Side chains at the interface of a DUF3224 minibinder

A tyrosine on one strand of the target, a DUF3224 domain-containing protein, offers its ring to a 94-residue minibinder. The binder's second helix lies across this strand and its neighbours, while its first helix meets nearby loops.

Target sequence: MRSTAAPDVLPSPFALTMPTEGVIMTDTADRIHATGHIEVRSYEPAPYDEPSDGPTLVEIRVSETFSGDIQAEGSVRFLQSVRSDGSASFVGLERVTGSIGDRSGSFTLQDQGTLDGSTVSGIWFVIPRSGTGQLVGLRGEGGFTAQLGQNAEITLDYWFEE

Starting binder: HTRKEQLLIIAERVKNVIEQSENLNELLIRMAYLAHHIGVFAKLNGLTELYEMQEKYMEGKKEAEAGGKDFEQMIEIALELRDVILKTADEVND

Predicted structure:
């Protein structure tokens, strides 16, 4: 259940190469901090590669509801690699339709994360130029955490490109 | 985590989901990720009894979605799944 996603336990190669300064945004952009929760509405896993040696690969289709500063519906497809100790890594692309603050529209998130124990964690960013409606120009980055079977807690630090 | 530790962690999450769910739909949604994880974990590790119990849970879920099982019946199956998880945790050699 995506709303029960676990916190990040290991950085990805992309995380190691990304800027770590507090200015991932442009020189002139101020960031707005959004928080909220995700509740999963449907969860459809489909293992697609089950070798006799090595991790199982799974495609997961999820629909979910955002509440809090983001009030929206999300549709995400994850690709998950599950190891024999039960830990997992995943990536995903998610279309979010609804509102952030008083602006409405849609946007796409690129997700990545891990499951370790019962803890799911990840990071995400708004794919540049994916915003529509009042969200045209939306940029942002943040993350999500959950315990399996619980709603996820989420963040997005966002701004708008001119 | 060792396999035993992972099984004990998941058993605790199943218990919490059972305790926190107030109706059939909540139970099925919250259990979906756990049941998926259990099935993949069991298959990866050749844990036949656990895999079969997870399949029994999934069959029960299909029946419940079609109106053939109620909340109490699905709670019983989820508890049975948890019992098999715990039994399996005692049997694995890490």
């Amino acid at each position: 259940m995506r709303s029960t996603a676990a916190p990040d336990v290991l950085p990805s190669p992309f995380a190691l190469t990304m800027p770590t300064e507090g200015v991932i945004m442009t020189d002139t952009a101020d960031r707005i901090h959004a928080t909220g929760h995700i509740e999963v509405r449907s969860y459809e896993p489909a293992p697609y590669d089950e070798p006799s040696d090595g991790p199982t690969l799974v495609e997961i289709r999820v629909s979910e509801t955002f509440s809090g500063d983001i009030q929206a519906e999300g549709s995400v497809r994850f690709l998950q690699s599950v190891r024999s100790d039960g830990s997992a890594s995943f990536v995903g692309l998610e279309r979010v339709t609804g509102s952030i603050g008083d602006r409405s529209g849609s946007f796409t998130l690129q997700d990545q994360g891990t499951l370790d124990g019962s803890t799911v964690s990840g990071i995400w960013f708004v794919i540049p130029r994916s915003g529509t409606g009042q969200l045209v120009g939306l940029r942002g980055e943040g993350g999500f955490t959950a315990q399996l079977g619980q709603n996820a807690e989420i963040t997005l630090d966002y701004w708008f490109e001119e | 985590h060792t396999r035993k530790e992972q099984l004990l962690i998941i058993a605790e999450r199943v218990k919490n989901v059972i305790e926190q769910s107030e109706n059939l739909n909540e139970l099925l949604i919250r259990m979906a990720y756990l049941a998926h994880h259990i099935g993949v974990f069991a298959k990866l590790n050749g844990l036949t009894e656990l895999y079969e119990m997870q399949e029994k849970y999934m069959e029960g879920k299909k029946e419940a979605e079609a109106g053939g099982k109620d909340f109490e019946q699905m709670i019983e199956i989820a508890l049975e799944l948890r019992d098999v998880i715990l039994k399996t945790a005692d049997e694995v050699n890490d």

All structures and effects described here are computed, with each model judged at its interface, and none is measured. Each round makes one binder mutation in the reference, the best design so far.

What happens in round 1, when L34P puts proline in place of a helix 2 leucine touching target L148?

Prediction: The mutation is expected to enhance affinity and joins the reference. Proline still touches L148, while binder Y33 reaches target V120 and binder H37 hydrogen-bonds to the backbone of target G86. Proline usually strains a helix, so a local adjustment may be seating these neighbours better.

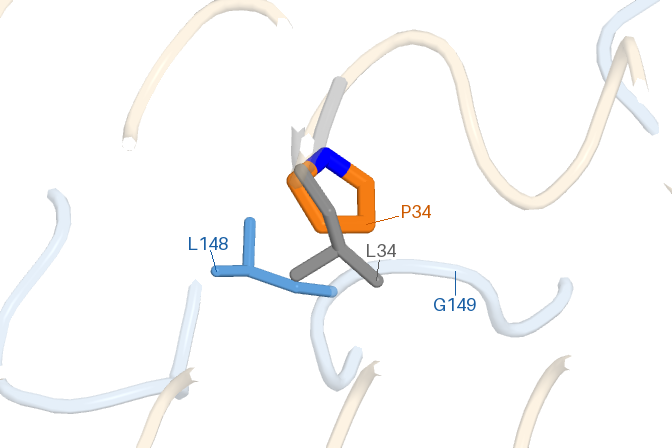
L34P beside target L148 and G149, with the old side chain gray, the new one orange and target residues blue. Each close-up shows one of several predicted models, with close polar atoms joined by dashes; only those that persist from model to model count as bonds in the text.

In helix 1, R13 lies against target S118 and L148 and hydrogen-bonds to the latter's backbone. How does R13V fare?

Prediction: The effect is positive, and valine is carried forward. It keeps only the L148 contact, while binder Q20 gains a hydrogen bond to target Q150. A compact nonpolar group probably suits the target leucine better than a long charged one.

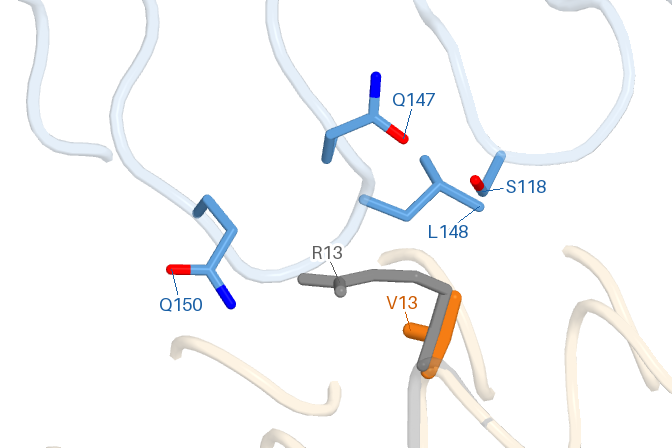
R13V with target S118, L148 and Q150.

What does V40R do where a helix 2 valine rests on the target's strand residues T56 and V82?

Prediction: Modelled affinity hardly moves, so valine stays. Arginine exchanges those contacts for a salt bridge with target E50, apparently an even trade.

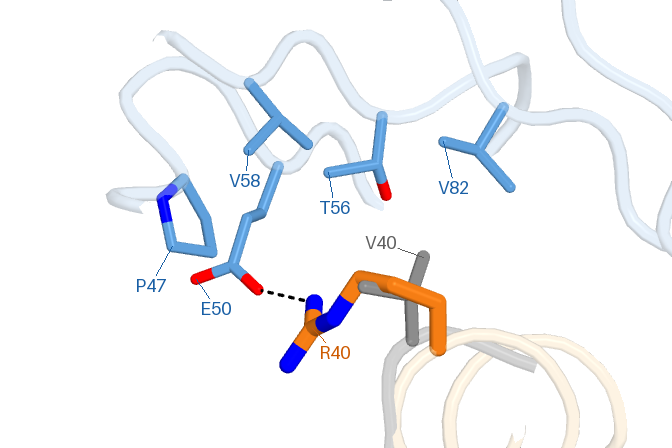
V40R with target E50, T56 and V82.

Binder V13 now sits against target L148. What follows from V13K?

Prediction: Lysine is expected to reduce affinity sharply and is dropped. It still meets L148, but binder Q20 loses its bond to target Q150, and binder Q6 fits less closely against target G117. As with arginine, a long cationic chain seems ill suited here.

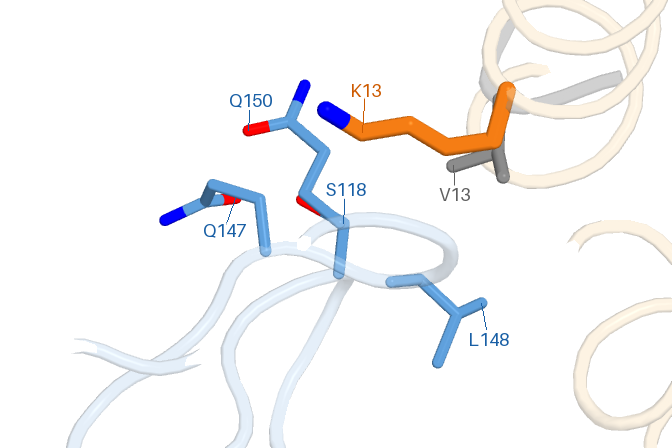
V13K with target S118, L148 and Q150.

F41, in helix 2, covers the target loop at D85 and G86. How does F41K compare?

Prediction: The computed effect is strongly negative, and phenylalanine remains. Lysine only grazes the loop, and binder Q6 and Q20 lose their hydrogen bonds to the target. Glycine leaves the backbone exposed, and a flat ring probably covers it better than a flexible chain, even one opposite in charge to D85.

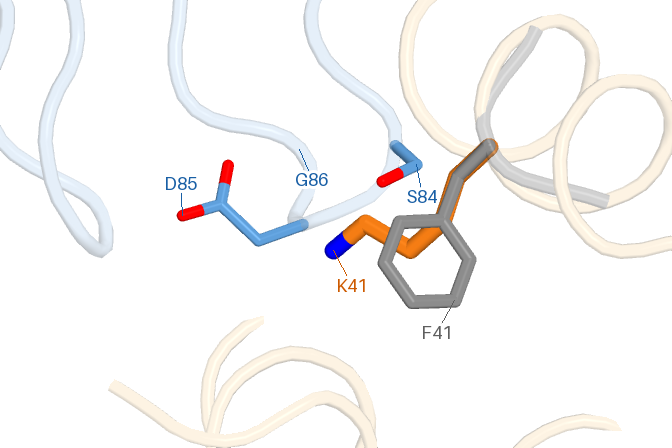
F41K with target S84, D85 and G86.

Further along helix 2, N45 hydrogen-bonds to the backbone of target S84. What comes of N45Y?

Prediction: A large reduction in affinity is expected, so asparagine is retained. Tyrosine touches S84 and bonds to the backbones of target S84 and D85, but binder F41 loses target D85 and binder L44 loses target V82. The bulky ring may make its contacts by displacing its neighbours.

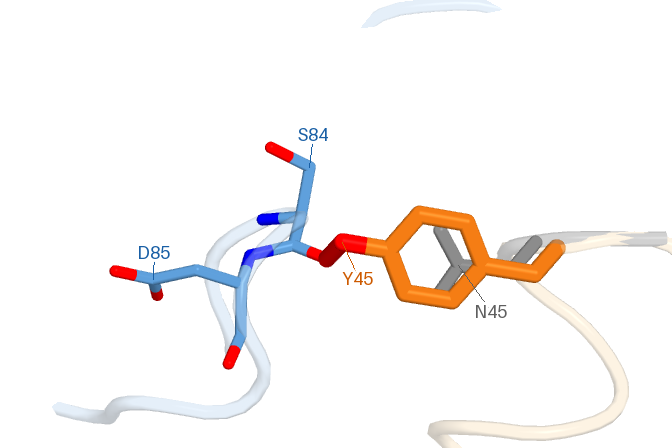
N45Y with target S84 and D85.

What about Y33Q, replacing a helix 2 tyrosine that contacts target Y43 and L148 and hydrogen-bonds to target Q80?

Prediction: This mutation is expected to enhance affinity and enters the reference. Glutamine keeps the Y43 and L148 contacts and bonds to the backbone of target G149 instead of to Q80. A slimmer, more flexible chain may fit between the two large target residues more easily.

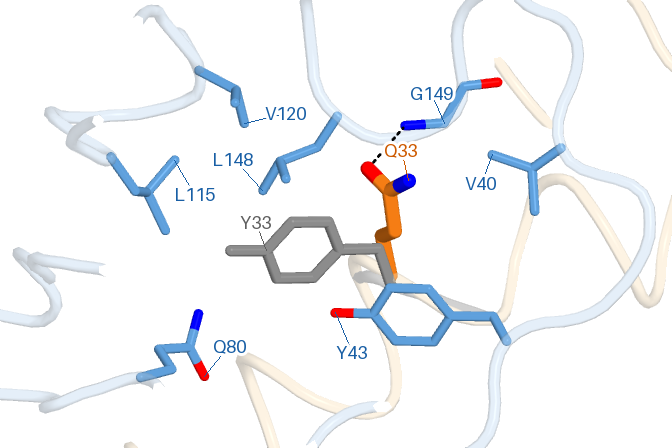
Y33Q with target Y43, Q80, L148 and G149.

K43 of helix 2 forms a salt bridge with target E50. Does K43R matter?

Prediction: The computed effect is neutral, and lysine stays. Arginine preserves the bridge and adds hydrogen bonds to target T56 and the P51 backbone. Binder H37 meanwhile loses its bond to target G86 and its contact with target L115, perhaps cancelling the gain.

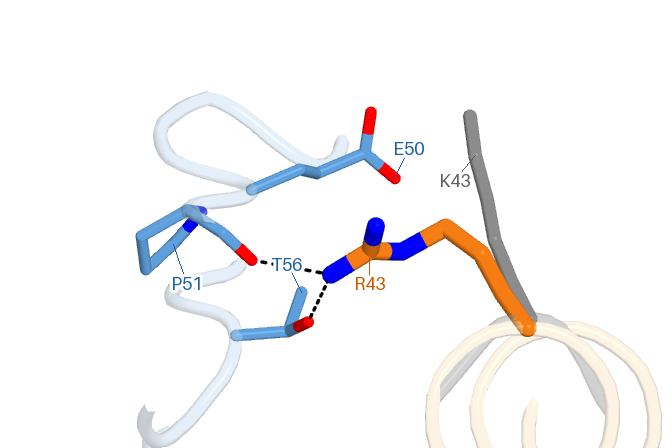
K43R with target E50, P51 and T56.

Next door, binder L44 leans on target V82, R83 and S84. What is the effect of L44Q?

Prediction: Expected affinity is about the same, leaving the reference unchanged. Glutamine touches S84 and hydrogen-bonds to target T56 and the V82 backbone. This patch seems to offer enough polar partners to compensate for lost nonpolar contact.

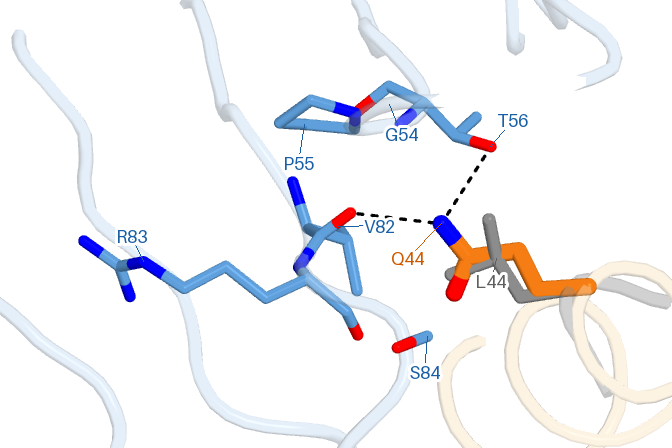
L44Q with target T56, V82, R83 and S84.

In helix 1, I9 meets the target loop at G117 and S118. How is I9F received?

Prediction: No clear change in affinity is expected, and isoleucine remains. The ring touches G117 alone, while binder H1 gains a hydrogen bond to target D116 and binder Q6 reaches target G86. Extra bulk appears to bring no net benefit.

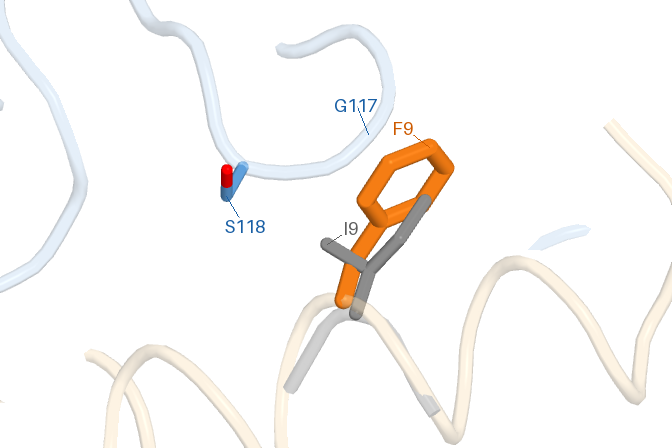
I9F with target G117 and S118.

And what if I9M replaces that same isoleucine against target G117 and S118?

Prediction: The modelled effect is again neutral, so methionine is set aside. Like phenylalanine, it retains only G117, with similar gains at binder H1 and Q6. The loop seems undemanding about shape.

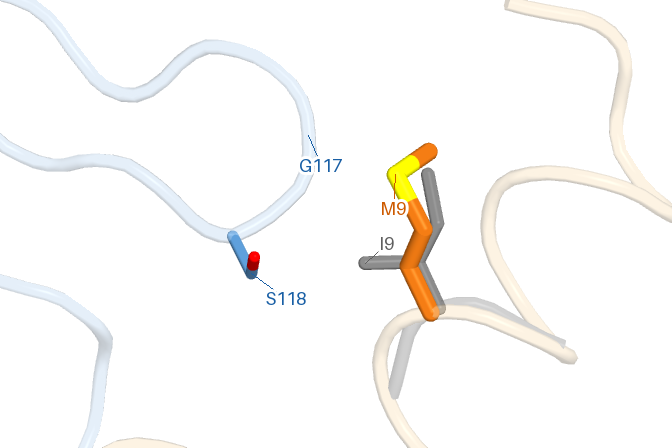
I9M with target G117 and S118.

How does L44K fare, bringing a charge to where leucine contacts target V82, R83 and S84?

Prediction: Computed affinity holds level, and leucine is kept. Lysine lies against target P55 and S84 and hydrogen-bonds to target T56 and the backbones of P51 and G54. As with glutamine, polar bonds plausibly stand in for the lost packing.

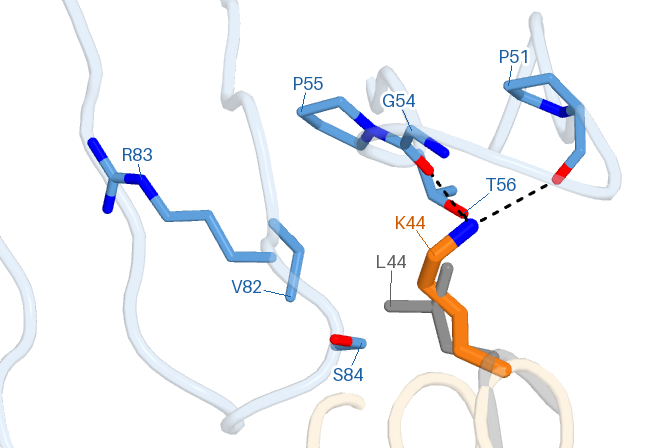
L44K with target P51, G54, P55, T56 and S84.

What does I9T do, placing a small polar residue where isoleucine touches target G117 and S118?

Prediction: Little difference in affinity is expected, and the reference stands. Threonine holds both contacts, and binder H1 again bonds to target D116. A large hydrophobic group is apparently unnecessary here.

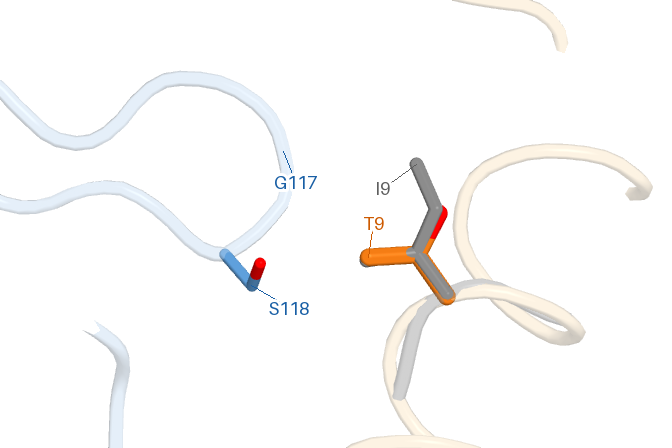
I9T with target G117 and S118.

Q6, in helix 1, touches target G117 and hydrogen-bonds to its backbone. What changes with Q6R?

Prediction: The net effect is neutral, so glutamine stays. Arginine bonds to the backbones of both target G86 and G117, but binder Q33 and H37 lose their own backbone bonds to the target. The bonding seems to be merely redistributed.

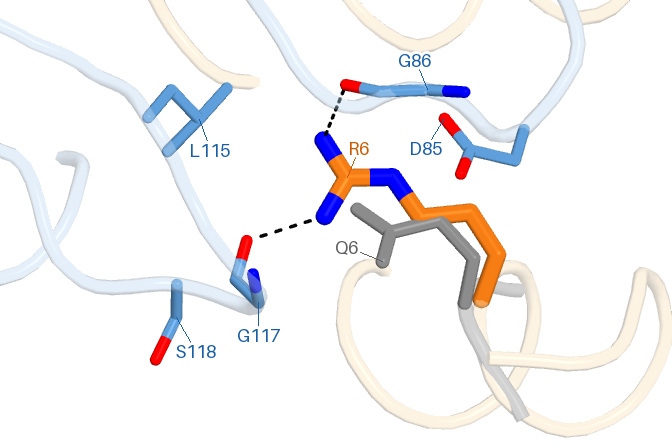
Q6R with target G86 and G117.

At the binder's N-terminus, H1 only brushes target D85, D116 and G117. What does H1Y bring?

Prediction: Modelled affinity is essentially unchanged, and histidine remains. Tyrosine settles against D116 and G117, but contacts from a presumably mobile chain end may count for little.

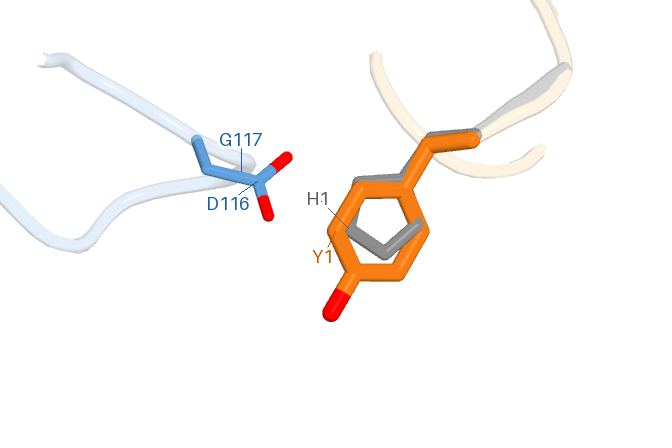
H1Y with target D116 and G117.

Binder Q33 contacts target Y43 and L148 and bonds to the G149 backbone. How does Q33M compare?

Prediction: The two are expected to bind about equally, and glutamine is retained. Methionine keeps both contacts without the hydrogen bond. This suggests that glutamine's advantage over tyrosine owes more to shape than to that bond.

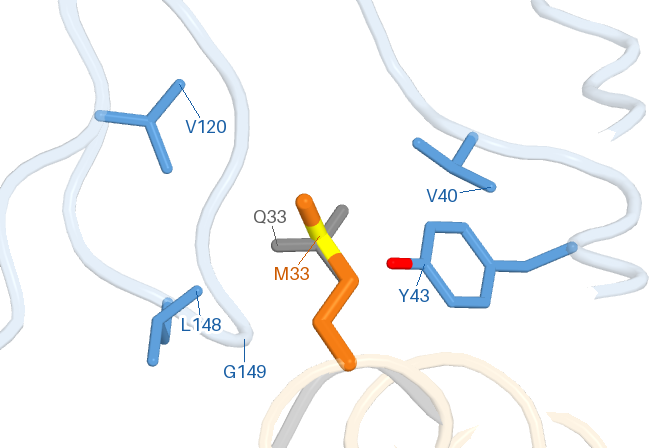
Q33M with target Y43, L148 and G149.

H36, in helix 2, nestles against target Y43, P45 and V58 and hydrogen-bonds to target Q80. What results from H36D?

Prediction: The computed effect is negligible, so histidine stays. Aspartate gives up V58 and Q80 but still touches Y43 and P45, and a new hydrogen bond to Y43 may make up the difference.

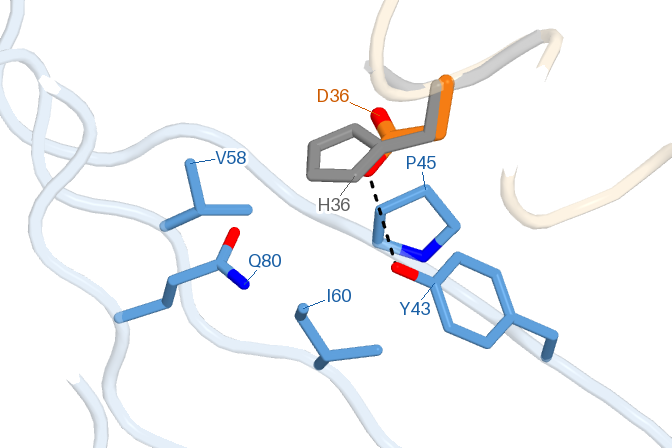
H36D with target Y43, P45, V58 and Q80.

The best design of the series is L34P+R13V+Y33Q. Its interface is confidently modelled, and it is predicted to bind far better than the starting design.

Final binder: HTRKEQLLIIAEVVKNVIEQSENLNELLIRMAQPAHHIGVFAKLNGLTELYEMQEKYMEGKKEAEAGGKDFEQMIEIALELRDVILKTADEVND

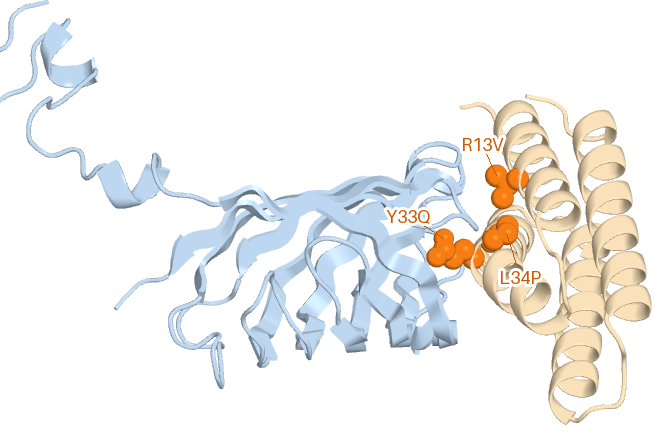
The final complex, with the target pale blue, the binder pale orange and the side chains of L34P+R13V+Y33Q as orange spheres.

What does this target want from a binder? The predictions favor a helix across its strands, with a slender, uncharged residue at binder position 33 against target Y43 and L148, and proline over leucine at 34. On the other helix, they favor a small nonpolar residue at 13, also facing L148. Along the target's S84 to G86 loop, they favor an aromatic ring at binder position 41 and a compact hydrogen-bonding residue at 45.

Binder positions 6, 9, 36, 40 and 44 also carry the interface but tolerate the alternatives tried, and either lysine or arginine at 43 pairs with target E50. The choices predicted to cost affinity are long cationic chains at 13, lysine at 41, and tyrosine at 33 or 45. Added hydrogen bonds alone are a poor guide, since neighbouring residues often lose contacts in exchange.